Student: The target is a bacterial Pleckstrin homology domain-containing protein from Flavobacterium: MFAVFIAIVTMFYFSLQDNQIEINDNIVKIKGNYGINLKTSEIKSIELVNELPKISIKTNGFALQTIKKGKFKTKNGENVKLFINSIKQPIIYITTNNNEKIYYSSKEKSNEEIFDQLKNEMKK

The starting minibinder is: EPPPSLKMQSVMAALYLKHQFSNELYKKMEKSDLSDEEKEKAEEAINKLDEELEAELIKLAEKVEKEDAQ

This is the structural model for those sequences.
Amino acid sequence: MFAVFIAIVTMFYFSLQDNQIEINDNIVKIKGNYGINLKTSEIKSIELVNELPKISIKTNGFALQTIKKGKFKTKNGENVKLFINSIKQPIIYITTNNNEKIYYSSKEKSNEEIFDQLKNEMKK
Amino acid sequence: EPPPSLKMQSVMAALYLKHQFSNELYKKMEKSDLSDEEKEKAEEAINKLDEELEAELIKLAEKVEKEDAQ
Repeated sequence: MFAVFIAIVTMFYFSLQDNQIEINDNIVKIKGNYGINLKTSEIKSIELVNELPKISIKTNGFALQTIKKGKFKTKNGENVKLFINSIKQPIIYITTNNNEKIYYSSKEKSNEEIFDQLKNEMKK
Repeated sequence: EPPPSLKMQSVMAALYLKHQFSNELYKKMEKSDLSDEEKEKAEEAINKLDEELEAELIKLAEKVEKEDAQ
């Protein structure tokens, strides 16, 4: 019981950690719980946006106040993957060739700088 | 920084476990034979439960935070 309790508290802390993003070698990797790997060839568009769509329900993820991570459904019925670590604007919006919709915002790093890195990787 | 108190750790564990529970409820509802209308009502119920539990746990966290500061 004690070890399970510690593990649960530890998982809570991991859910609060900023999602590290690695951008190199035609790969975009968003680390952490619910993380994803994308080949740049799978990415259709990358945009900066100022707000999330309105969320209807968390389908498989974690949320606490402004932090939202994992799979959600919007009020329009769209499935989205969120990696939202703060209320900071802008938010990075990625769509894939399979119409996956991904929103990313770092707490600790500049989202504008991450966006520039993403765009540069797409040019390769 | 000092580690959070045992009371605060318990609130943190509850906040995490709430999501595991609601994630599993959604999964079971999605796999069910419920009609589209019944699934919509179930989604609303899951969301309301999740919101109400979070609100109560946040209130408890605030109380514990004040107690820990004294």

Tutor: All structures and binding effects here are computational predictions, not measurements.

Student: Should methionine in place of the binder's Ala13 go into affinity maturation?

Tutor: No, it seems to undermine binding severely. Ala13, on the first helix, rests against the target's Phe5 and Ile8. The mutant has no reliable bound structure, perhaps because methionine needs too much room.

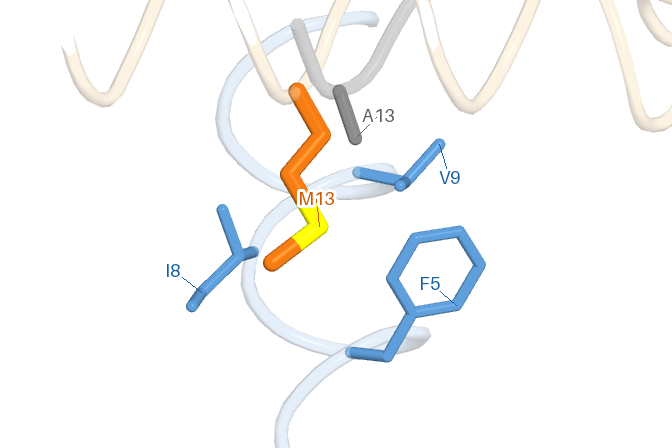
Methionine in place of Ala13 near target Phe5, Ile8 and Val9, with the old side chain gray, the new orange and the target blue. Here and below, any dashes link polar atoms that lie close in one sampled model; some don't hold up in repeat predictions, and the text doesn't count them.

Student: Do methionine in place of Gln9, threonine in place of Ser22 and valine in place of Ile58 improve or worsen binding?

Tutor: They are predicted to improve it, making this the baseline. Met9 keeps glutamine's packing against target Phe5 and Val9, and Thr22 keeps serine's hydrogen bond to target Lys58. Binder residue 58 only grazes the target either way. These contacts don't explain the gain.

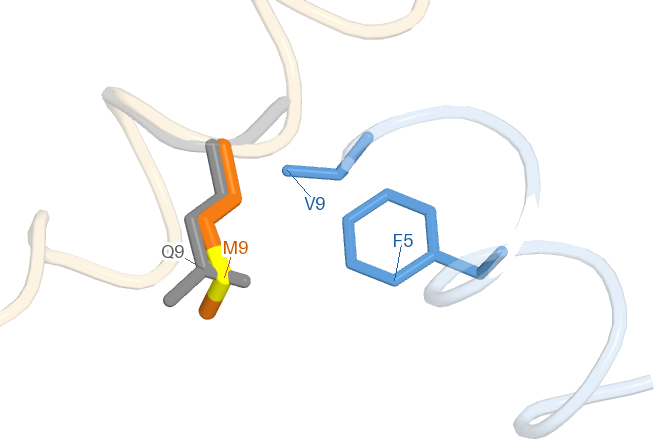
Methionine in place of Gln9, beside target Phe5 and Val9.

Student: Do asparagine in place of His19, tyrosine in place of Asn23 and serine in place of Tyr26 cost us anything?

Tutor: Yes, predicted binding falls sharply, and placement becomes uncertain. His19 and Asn23 hydrogen-bond to the side chains and backbone of a target strand, while Tyr26 lies against target Ile57 and Thr59 and bonds to Lys73. No single edit can be blamed.

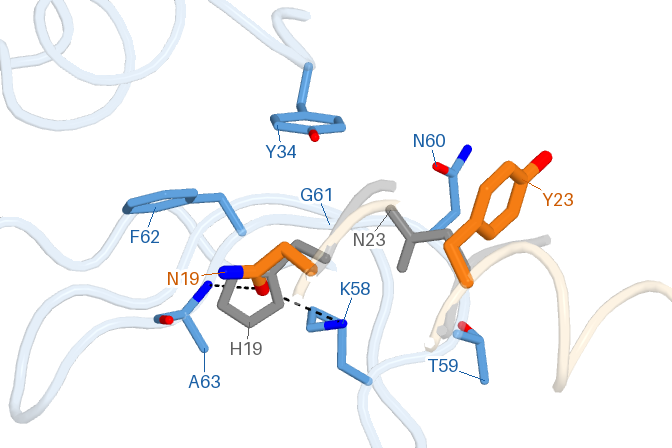
Asparagine in place of His19 and tyrosine in place of Asn23, near target Lys58 through Ala63.

Student: Would glutamate in place of Leu6, histidine in place of Tyr26 and histidine in place of Asn47 make the binder better?

Tutor: Probably not; it looks far worse, with no dependable docking. Leu6 covers target Phe5, where a charge may be unwelcome. Tyr26 and Asn47 both meet target Ile57, so those edits could also contribute.

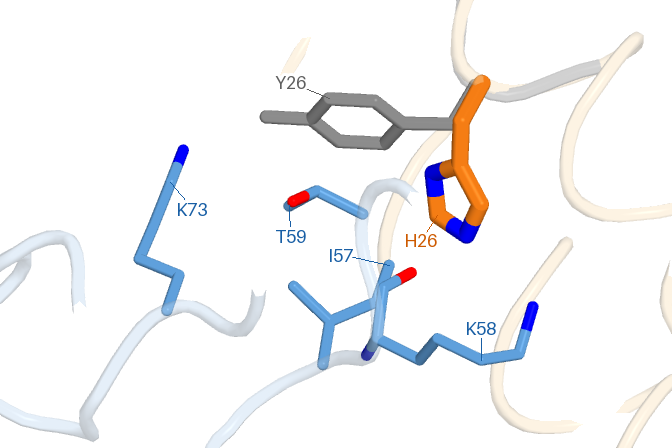
Histidine in place of Tyr26, overlaid on the earlier pose near target Ile57, Thr59 and Lys73.

Student: What happens with glutamine back in place of Met9?

Tutor: Binding probably stays level, and the baseline keeps methionine. Both pack against target Phe5 and Val9, suggesting the earlier gain owes more to Thr22, Val58 or both.

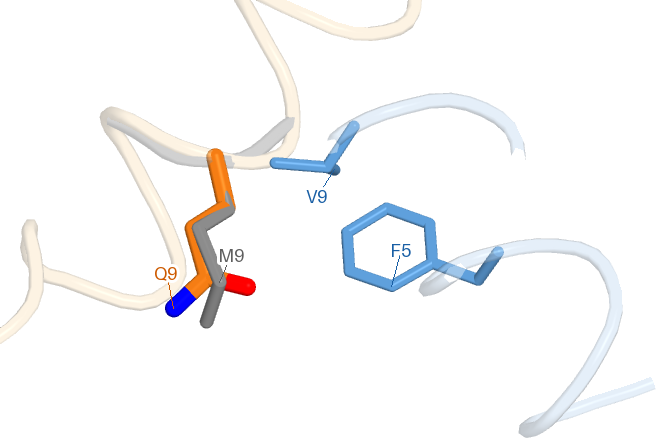
Glutamine in place of Met9, beside target Phe5 and Val9.

Student: Should asparagine in place of Leu15 go forward?

Tutor: No, predicted binding drops steeply, with no clear bound arrangement. Leu15 packs against target Phe12 and Leu64, a greasy patch that probably offers a polar amide little in return for shedding water.

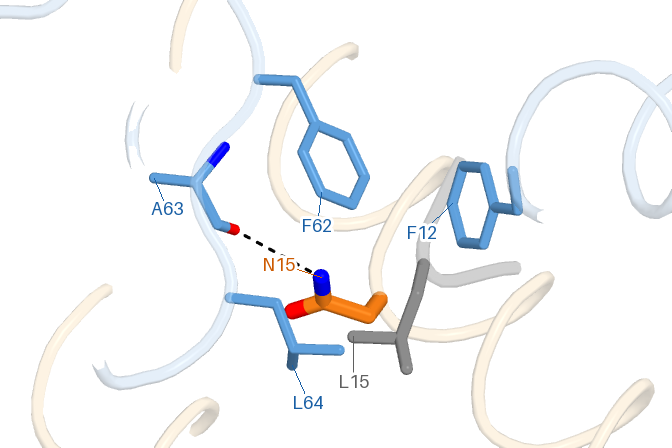
Asparagine in place of Leu15, near target Phe12, Phe62 and Leu64.

Student: Do tryptophan in place of Ser10, lysine in place of Tyr26 and histidine in place of Glu30 help or hurt?

Tutor: They are predicted to hurt badly, leaving the complex ill-defined. Ser10 only brushes target Phe5, and Glu30 has no lasting contact. Lysine at 26 removes the ring and might repel target Lys73, though its effect isn't isolated.

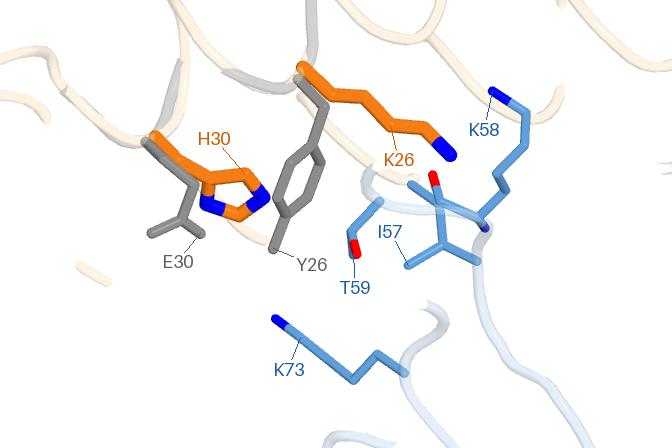
Lysine in place of Tyr26 and histidine in place of Glu30, overlaid on the earlier pose near target Ile57 and Lys73.

Student: Does asparagine in place of His19, on its own, cost us anything?

Tutor: No, it gains predicted binding and becomes the baseline. Like histidine, Asn19 touches target Lys58 and Phe62 and bonds to Ala63's backbone. It adds a bond to Gly61's backbone, and its Lys58 bond now involves backbone. A compact amide may suit this strand's exposed polar groups. Elsewhere, binder Glu54 gains a bond to target Gln65's backbone, while binder Asn47 loosens from Ile57.

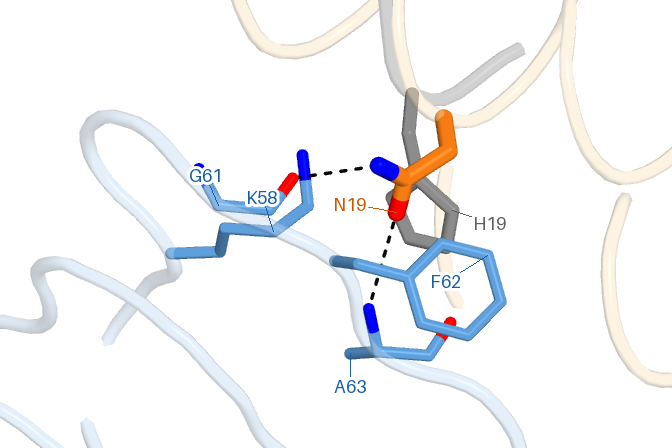
Asparagine in place of His19, beside target Lys58, Gly61, Phe62 and Ala63.

Student: Would phenylalanine in place of Leu15 make the binder better?

Tutor: Probably not; it looks worse. The ring still meets target Phe12 and Leu64, but binder Pro4 and Met12 lose target Tyr13. The extra bulk may shift the helix.

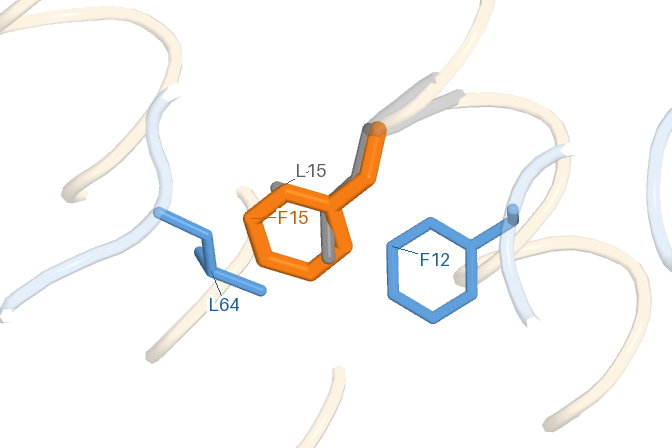
Phenylalanine in place of Leu15, beside target Phe12 and Leu64.

Student: What happens with serine in place of Lys48?

Tutor: Binding probably stays level, so the baseline stands. Neither residue at this second-helix position keeps contact with the target.

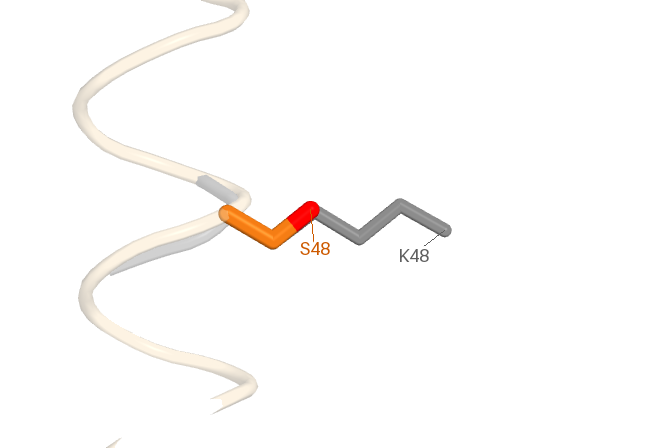
Serine in place of Lys48, with no target residue close enough to draw.

Student: Should tryptophan in place of Asn19 go forward?

Tutor: No, it seems to weaken binding greatly. Tryptophan reaches target Phe12 and keeps bonds to Lys58 and Ala63, but loses the Gly61 bond and the packing against Lys58. The large ring probably fits this strand poorly.

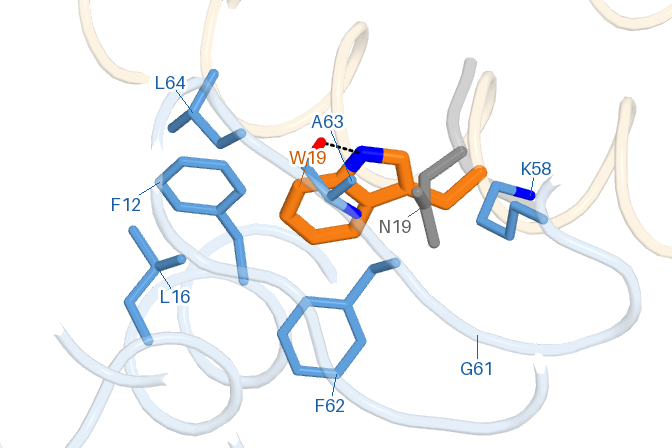
Tryptophan in place of Asn19, near target Phe12, Lys58, Phe62 and Ala63.

Student: Do phenylalanine in place of Leu15, glycine in place of Asn19 and methionine in place of Glu43 improve or worsen binding?

Tutor: They worsen predicted binding greatly. Phe15 keeps leucine's partners but is already unfavorable alone. Gly19 retains only the backbone bond to target Lys58, and Met43 still touches target Ile57 but cannot form glutamate's salt bridge with Lys73. Each could contribute.

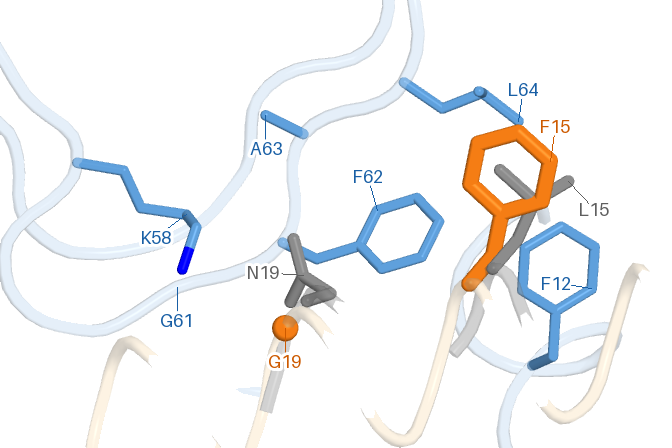
Glycine in place of Asn19 and phenylalanine in place of Leu15, near target Phe12, Lys58 and Leu64.

Student: Do leucine in place of Ala13, isoleucine in place of Leu17 and lysine in place of Asn47 cost us anything?

Tutor: Yes, much predicted binding is lost. Leu13 adds contact with target Ile8, but Ile17 loses it, and the binder's hold on target Tyr13 goes. Lys47 packs against target Ser56 and approaches Lys75, a like charge. Crowding and repulsion are both plausible.

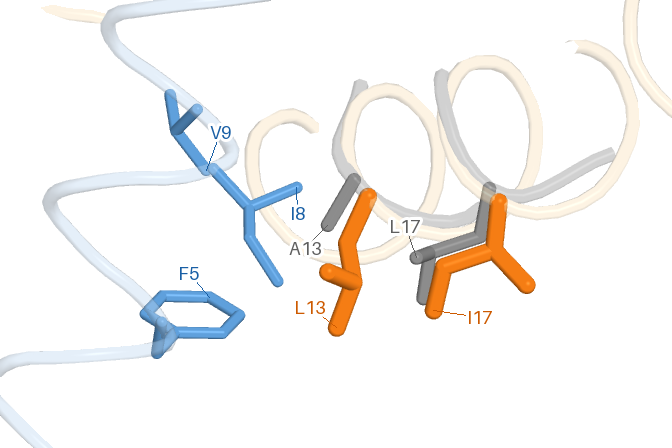
Leucine in place of Ala13 and isoleucine in place of Leu17, near target Phe5, Ile8 and Val9.

Student: Would serine in place of Met12, arginine in place of Asn23 and leucine in place of Ile46 make the binder better?

Tutor: Probably not; it looks far worse and finds no convincing placement. Met12 covers target Phe12 and Tyr13, which serine is probably too small to do. Asn23 bonds to target Lys58, Asn60 and Gly61, and Ile46 leans on target Ile57. The culprit is unclear.

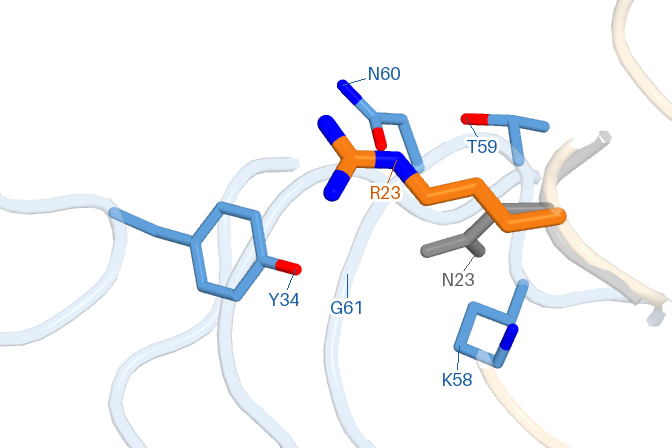
Arginine in place of Asn23, overlaid on the earlier pose near target Lys58, Asn60 and Gly61.

Student: What happens with isoleucine in place of Leu15?

Tutor: Binding probably improves, and this becomes the baseline. Isoleucine keeps target Phe12 and Leu64 and adds Phe62, while binder Asn47 regains Ile57. Its earlier branching may fill the patch better, without phenylalanine's bulk or asparagine's polarity.

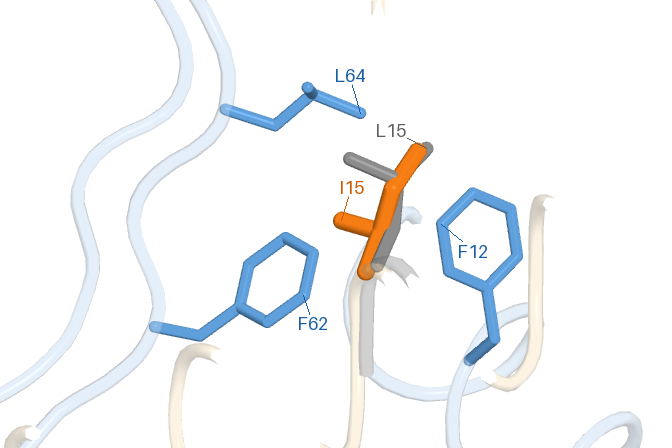
Isoleucine in place of Leu15, beside target Phe12, Phe62 and Leu64.

Student: Should leucine in place of Thr22, proline in place of Glu43 and aspartate in place of Glu54 go forward?

Tutor: No, they seem to undermine binding. Leu22 loses the hydrogen bond to target Lys58, and Pro43 loses the Lys73 salt bridge and may strain its helix. The shorter Asp54 gives up packing against target Leu64 and the Gln65 backbone bond. Their shares can't be separated.

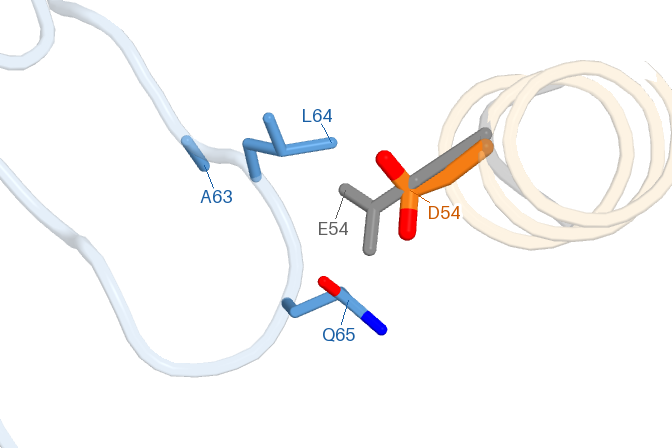
Aspartate in place of Glu54, near target Ala63, Leu64 and Gln65.

Student: Which design is best overall?

Tutor: The one carrying Met9, Ile15, Asn19, Thr22 and Val58, predicted to bind far better than the start: EPPPSLKMMSVMAAIYLKNQFTNELYKKMEKSDLSDEEKEKAEEAINKLDEELEAELVKLAEKVEKEDAQ

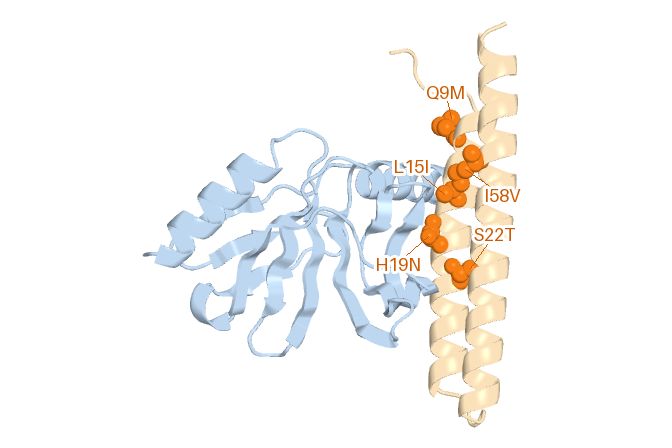
The final complex, with the target pale blue, the binder pale orange and changed side chains as orange spheres.

Student: What does this target want from a binder?

Tutor: The predictions favor a closely fitted, largely nonpolar face against the target's helix, from Phe5 to Tyr13. Binder Leu6, Met12, Leu17 and the unedited Tyr16 supply it, with a small alanine at 13 and methionine or glutamine at 9. Isoleucine is the best residue tried at 15, between target Phe12, Phe62 and Leu64.

Along the target's strand, they favor compact hydrogen-bonding side chains: binder Asn19, Thr22 and Asn23. Binder Tyr26, Glu43, Ile46 and Asn47 surround target Ile57, with Tyr26 and Glu43 also engaging Lys73, while binder Glu54 reaches Leu64 and Gln65.

They disfavor bulk at binder positions 13 and 19, and a polar or aromatic residue at 15. Replacing Asn23, Tyr26 or Glu43, or adding positive charge near the target's lysines, also looks risky, though that evidence comes only from combined edits.